# Side-chain swaps in a minibinder for ureidoglycolate hydrolase

The target is ureidoglycolate hydrolase from Bacillales.

Target sequence: MKIKAVPVSTIDFSKYGVYYDMNGGSANVWTSQGDGWKDARTNRSIINASGSLGITQGSALPCKVSKMERHLHTEEALFCLTDPIVVAIANGGDHKQPLPSEIEAVIIQPGEVIVLNKGIWHDACHGLHNPVRYYWLAEEYEGEPTEWVDICGGPVELHV

Starting binder: MLTLEEQLEQLTRRMDEIFARLEYYRRLAGGGASVDSDDPAITEPYNRLLAELKALVAEYVAQRRRVREEEERRQ

Backbone model:
Amino acid sequence: MKIKAVPVSTIDFSKYGVYYDMNGGSANVWTSQGDGWKDARTNRSIINASGSLGITQGSALPCKVSKMERHLHTEEALFCLTDPIVVAIANGGDHKQPLPSEIEAVIIQPGEVIVLNKGIWHDACHGLHNPVRYYWLAEEYEGEPTEWVDICGGPVELHV
Amino acid sequence: MLTLEEQLEQLTRRMDEIFARLEYYRRLAGGGASVDSDDPAITEPYNRLLAELKALVAEYVAQRRRVREEEERRQ
């Protein structure tokens, strides 16, 4: 099954988590400015615990996604600096395995941030055309690794 | 007589065309993820294209689900 990556701003993200456009003054982003600077911040905490800030390198599209993970005890913020990233996500409800019909692939541009709700299936992020490094923020946990679970019915292919 | 997969590819090409047009306006506004401009000659066509792309994405998601369901029915 092939899945086209679509801009995150074109879907209803509320079933996966919270979307922030840090480039603009949306209701969930507060802006301020002074001489020589301008900022934006989320209007609330994006995780509710001690968190790690991490960096990961993902491969380019097209790619095969055979497994996904989820975090039952933390949200996860995902964002890039200069190059767009793509992530496969699924809201599995009470399912213990990601379903291919529930998978969406979303493009996150510089200045956009997504925060995945607890329990949302996801893969590592990927680059549109080249490998990419991206940042994540999630709760520090005490050494139980997350479980990567096979996608029901086998792998999907993400493409631009 | 397009197959379900051919219909899906046609939707993909339409989305790519609109995305390219949206990227033109993004560059005019400084390259951010959204257009922050007071000029209606920029914001009006951008918002129309964005609304069209949102509709096409919804159609694409629905069509992809139909293709998957057809594949499962044949198995």

Every structure and binding change here is a computed prediction, unconfirmed by measurement.

## Step 1

Q: Could Val57→Phe cost the binder some of its grip?

A: Yes, the predicted grip loosens sharply. Val57, on binder helix 2, rests against target Val6 and Thr10. With phenylalanine, no reliable binding position emerges, suggesting the ring is too bulky.

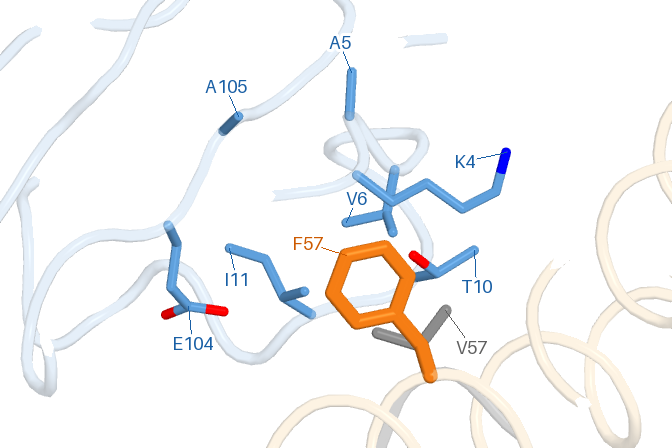
Val57→Phe overlaid on the earlier pose, with the old side chain gray, the new one orange, and target residues, including Val6 and Thr10, blue. These views use one predicted model apiece and draw its polar contacts as dashes; the description keeps to bonds found in a majority of the models.

## Step 2

Q: Will the target be bound less tightly after Met15→Phe + Arg65→Glu?

A: Yes, less tightly in the model, and the binder's placement becomes uncertain. Met15, on binder helix 1, lies against target Lys4, while Arg65 on helix 2 only grazes target Ser101. A rigid ring may fit poorly beside Lys4, but this step cannot separate the swaps.

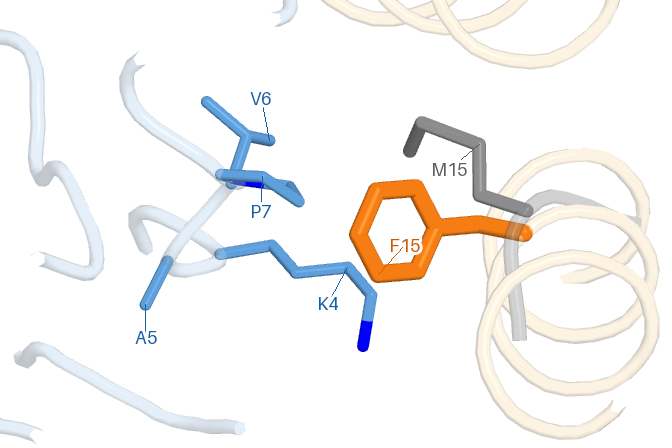
Met15→Phe beside target Lys4 through Pro7.

## Step 3

Q: If Arg26→Gln + Arg64→Ile were made, would binding suffer?

A: Yes, predicted binding suffers badly, with no dependable docking. Arg26 on helix 1 merely brushes target Gln109. Arg64 on helix 2 touches target Met1 and Ile3 and hydrogen-bonds to the Ile103 backbone. Isoleucine cannot supply that bond, which may contribute.

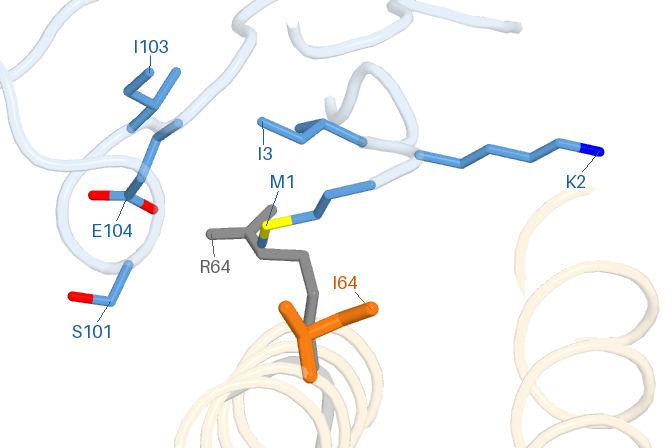
Arg64→Ile overlaid near target Met1, Ile3 and Ile103.

## Step 4

Q: Does Val57→Ala + Arg68→Val make a better binder than the working design, our best so far?

A: No, it is predicted to be poorer, and its position is unclear. Both helix 2 side chains shrink, so binder position 57 may lose its reach to target Val6 and Thr10, and position 68 its reach to target Met1.

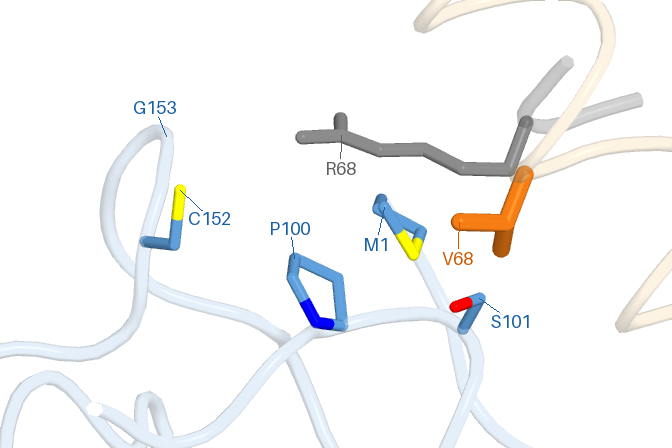
Arg68→Val near target Met1 and Ser101.

## Step 5

Q: Claim: Asp16→Glu + Arg65→Lys beats the working design. Agree or disagree?

A: Disagree; computed binding is far worse, without a convincing complex. Asp16 on helix 1 forms a salt bridge with target Lys4, while binder Arg65 skims target Ser101. Both swaps preserve charge, so side-chain length or shape probably matters.

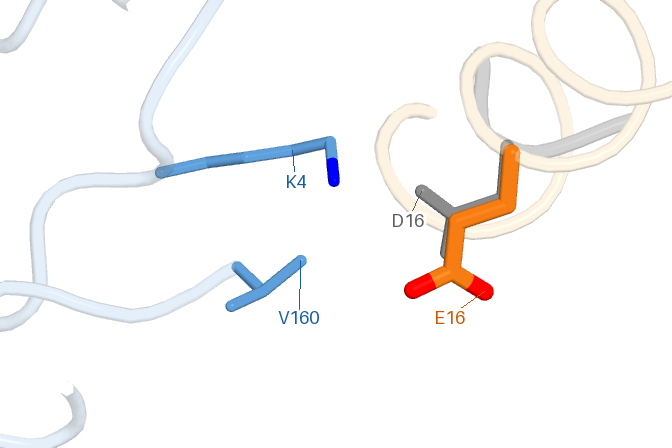
Asp16→Glu overlaid near target Lys4 and Val160.

## Step 6

Q: Could Phe19→Met loosen the binder's grip?

A: No, the predicted grip tightens greatly, and the swap joins the working design. This helix 1 position sits against target Pro7 both before and after, so the contacts alone do not explain the gain. Flexible methionine may settle around the proline ring more comfortably than rigid phenylalanine.

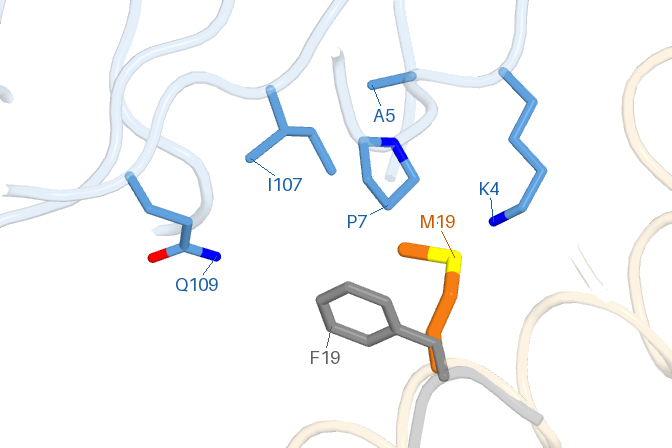
Phe19→Met beside target Pro7, Ala5 and Ile107.

## Step 7

Q: Will the target be held less tightly after Lys54→Glu?

A: Yes, much less tightly in the prediction, with no trustworthy placement. Lys54 on helix 2 leans on target Thr10. Glutamate shortens the side chain and reverses its charge, and either change could be responsible.

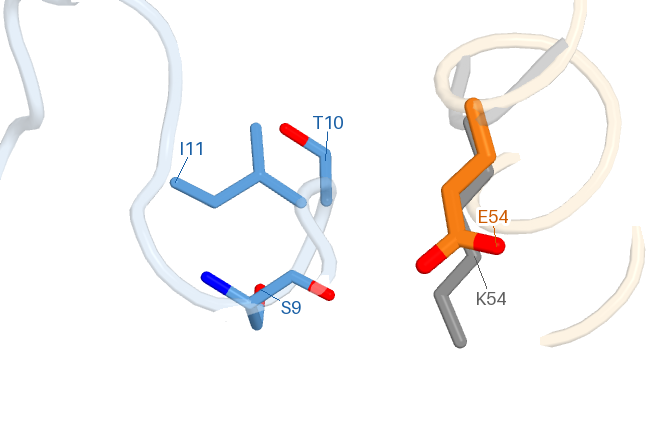
Lys54→Glu overlaid near target Ser9, Thr10 and Ile11.

## Step 8

Q: Would binding suffer with Val57→Glu?

A: Yes, modelled binding suffers severely, and docking becomes unreliable. Valine offers target Val6 and Thr10 a nonpolar surface. Burying a charge there probably strips away its water without providing a partner in return.

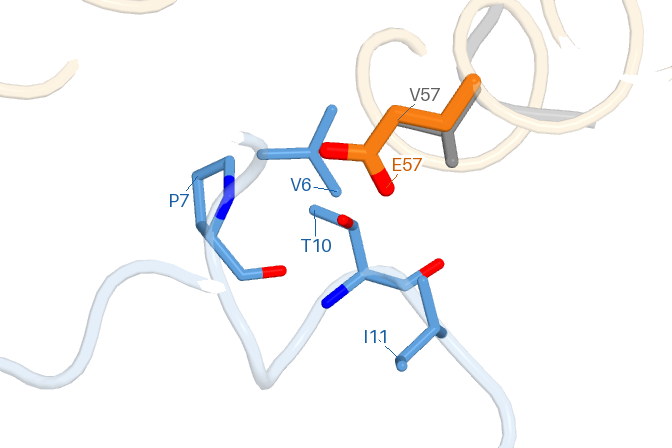
Val57→Glu overlaid near target Val6 and Thr10.

## Step 9

Q: Is the Arg26→Ala + Arg64→Met version a better binder than the working design?

A: No, it is predicted to be far poorer, with no clear bound arrangement. Binder Arg26 hardly reaches target Gln109, whereas binder Arg64 contacts target Ile3 and bonds to the Ile103 backbone. Methionine is long but lacks arginine's charged, hydrogen-bonding tip, a plausible part of the loss.

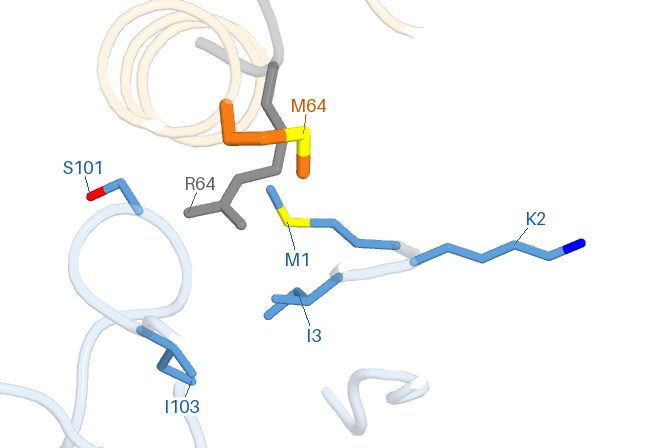
Arg64→Met near target Ile3 and Ile103.

## Step 10

Q: Claim: Met15→Trp improves on the working design. Agree or disagree?

A: Disagree; predicted binding is much worse, and the binder cannot be placed reliably. This time position 15 changes alone, suggesting that the space beside target Lys4 suits a slender chain better than a broad ring.

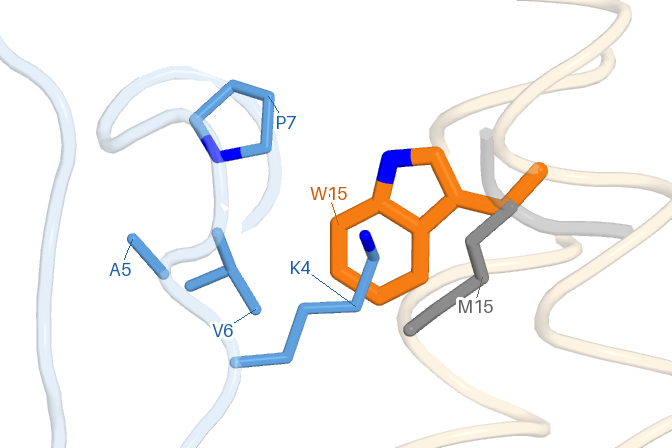
Met15→Trp beside target Lys4 through Pro7.

## Step 11

Q: Could Leu53→Arg cost the binder some grip?

A: Yes, a great deal in the model, leaving no credible docking. Leu53 on helix 2 covers target Pro7 and Thr10. A long, charged arginine likely suits this largely nonpolar contact poorly.

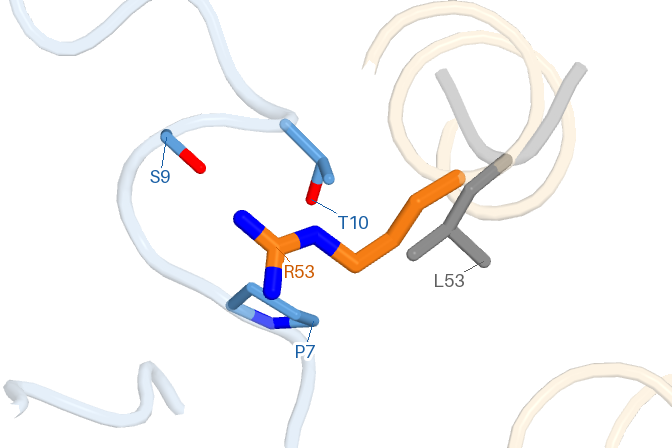
Leu53→Arg overlaid near target Pro7, Ser9 and Thr10.

## Step 12

Q: Will the target be bound less tightly after Leu22→Met + Val57→Leu?

A: No, about equally tightly by prediction, and neither swap is kept. Position 22 on helix 1 has no lasting target contact either way. Binder Leu57 still meets target Val6 and Thr10, suggesting room for a slightly larger aliphatic chain. Elsewhere, binder Tyr60 gains a hydrogen bond to the target's Lys2 backbone, and binder Arg68 loses touch with target Ser101.

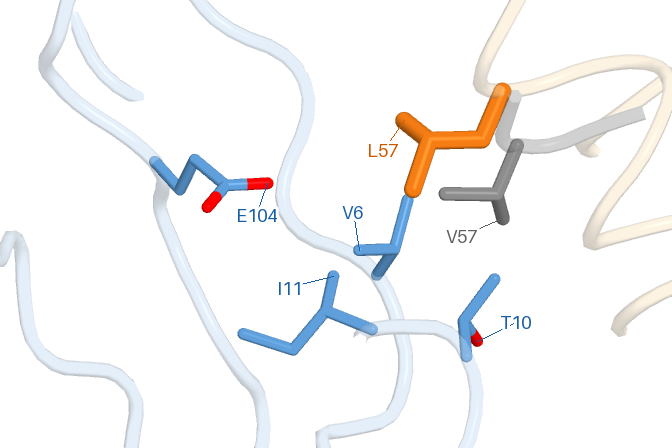
Val57→Leu beside target Val6 and Thr10.

## Step 13

Q: If Asp16→Glu + Leu53→Val were made, would binding suffer?

A: Yes, computed binding drops steeply, and the complex is poorly defined. The longer glutamate may misalign the salt bridge to target Lys4, while the shorter valine may fall short of target Pro7 and Thr10. Neither swap is isolated here.

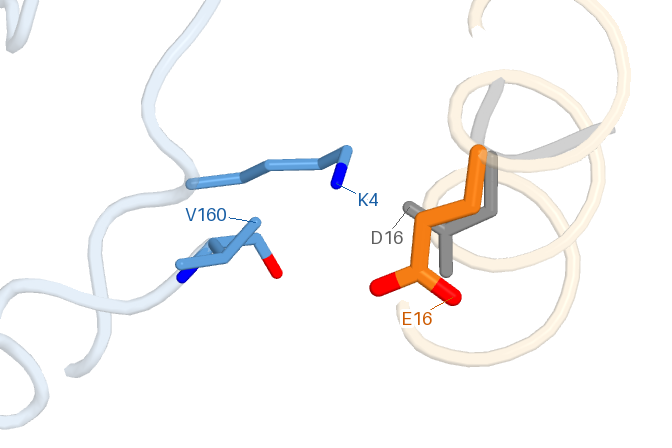
Asp16→Glu overlaid beside target Lys4 and Val160.

## Step 14

Q: Does Val57→Lys + Arg64→Leu give a better binder than the working design?

A: No, a far poorer one is predicted, with no settled position. Lysine brings charge to the contact with target Val6 and Thr10, and leucine's side chain cannot hydrogen-bond to the target's Ile103 backbone. Both could hurt.

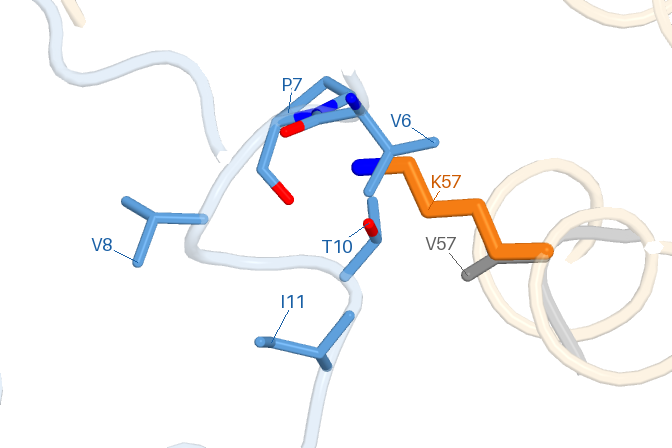
Val57→Lys overlaid near target Val6 and Thr10.

## Step 15

Q: Claim: Ala33→Gly + Arg64→Leu binds better than the working design. Agree or disagree?

A: Disagree; it is predicted to bind worse. In the binder's loop, position 33 trades packing against target Gln109 and Glu112 for a backbone-to-backbone hydrogen bond with target Pro110. Binder Leu64 touches target Met1 and Ile3 but lacks arginine's bond to the Ile103 backbone. The new contacts apparently do not repay the losses.

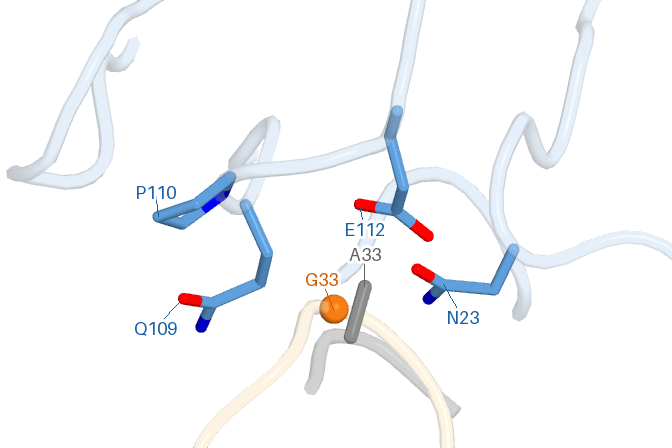
Ala33→Gly near target Gln109, Pro110 and Glu112.

## Step 16

Q: Could Thr12→Gln + Asp16→Ala weaken the binder's grip?

A: Yes, the modelled grip weakens drastically, and placement becomes doubtful. Both helix 1 residues engage target Lys4, threonine by packing and aspartate by a salt bridge. Alanine cannot form that bridge, though the larger glutamine may share the blame.

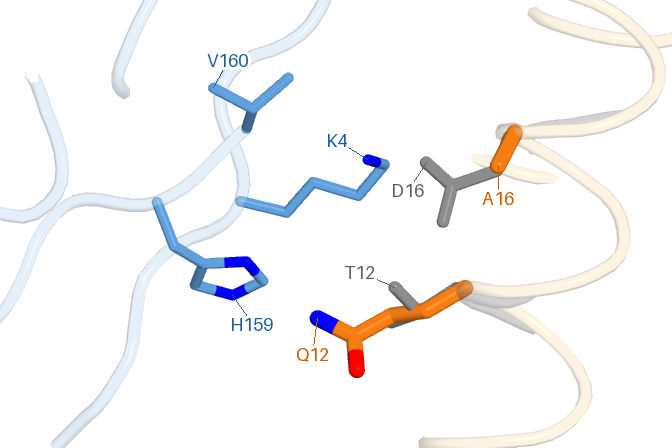
Thr12→Gln + Asp16→Ala overlaid near target Lys4, His159 and Val160.

## Step 17

Q: Will the target be held less tightly after Ser34→Asn?

A: No, predicted binding stays about level, so the binder keeps Ser34. This loop serine hydrogen-bonds to target Asp21, and asparagine reaches target Tyr19 as well. Meanwhile, binder Arg68 loses its contact with target Ser101. An extra hydrogen bond may bring little when it replaces bonds to water.

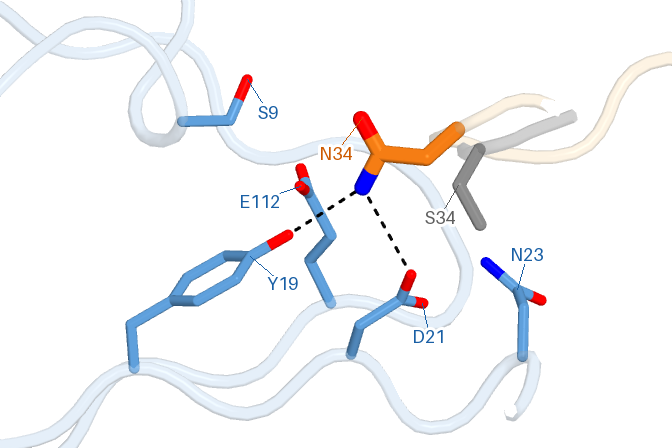
Ser34→Asn near target Tyr19 and Asp21.

## Step 18

Q: Would binding suffer with Asp36→Asn + Arg65→Glu?

A: No, predicted binding improves, and both swaps enter the working design. Neither old residue holds a consistent target contact. Now Asn36 in the binder's loop hydrogen-bonds to the target's Asn23 backbone, and binder Glu65 grazes target Ser101. Binder Arg64 also gains a salt bridge with target Glu104. Unlike aspartate, asparagine has a side-chain hydrogen-bond donor, which may help, but neither swap can take sole credit.

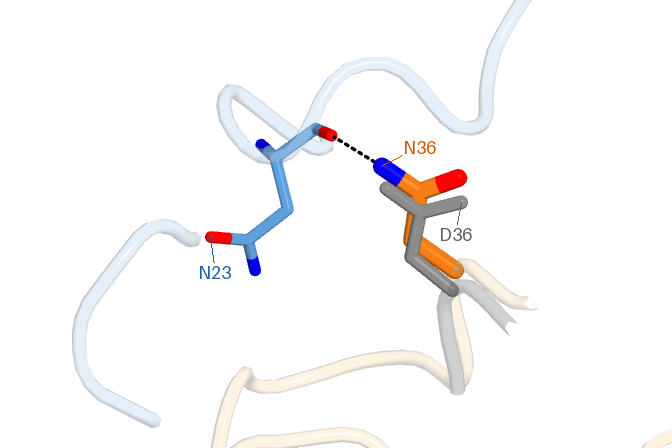
Asp36→Asn beside target Asn23.

## Step 19

Q: Is the Tyr60→Gly + Glu65→Thr version a better binder than the working design?

A: No, it is predicted to be much poorer. Tyr60 on helix 2 lies against target Lys4 and hydrogen-bonds to its backbone; glycine does neither and may also destabilize the helix. Binder position 65 loses its faint touch on target Ser101. Binder Arg64's bridge to target Glu104 disappears too, as does binder Arg68's contact with target Met1. Losing the tyrosine plausibly matters, though the swaps are tested only together.

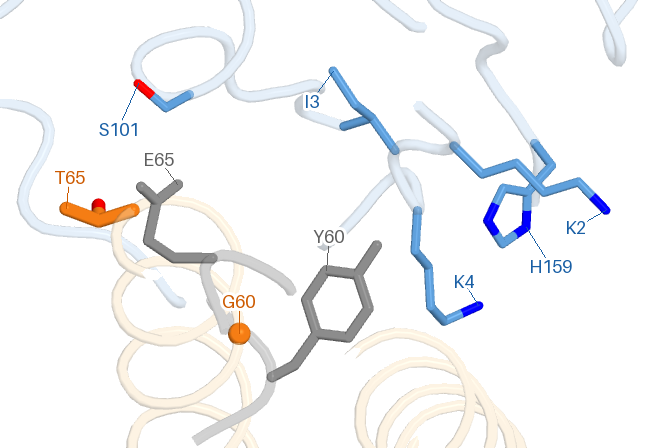
Tyr60→Gly + Glu65→Thr overlaid near target Lys4 and Ser101.

## What this target wants

The best design carries Phe19→Met + Asp36→Asn + Arg65→Glu. It is predicted to bind far better than the start, with a confidently modelled interface.

Final binder: MLTLEEQLEQLTRRMDEIMARLEYYRRLAGGGASVNSDDPAITEPYNRLLAELKALVAEYVAQRERVREEEERRQ

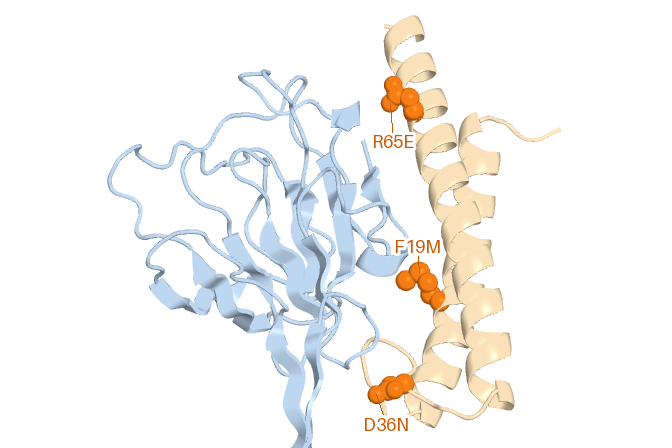
The final complex, with the target pale blue, the binder pale orange, and side chains that differ from the start as orange spheres.

Against target Val6, Pro7 and Thr10, the predictions favor nonpolar, nonaromatic binder side chains: Met19, Leu53, and valine or perhaps leucine at 57, with Lys54 alongside. Around target Lys4, they favor binder Thr12, Met15 and Tyr60 for packing and the short, acidic Asp16 for a salt bridge.

They also favor polar links. Binder Tyr60 bonds to the target's Lys4 backbone, and binder Arg64 reaches the target's Ile103 backbone and Glu104 while joining binder Arg68 against target Met1. In the binder's loop, Ser34 and Asn36 bond to target Asp21 and Asn23. Many of these preferences rest on paired swaps and remain tentative.

The single swaps show most clearly what the predictions disfavor on the binder: bulky aromatic rings at 15, 19 or 57, arginine at 53, and glutamate at 54 or 57.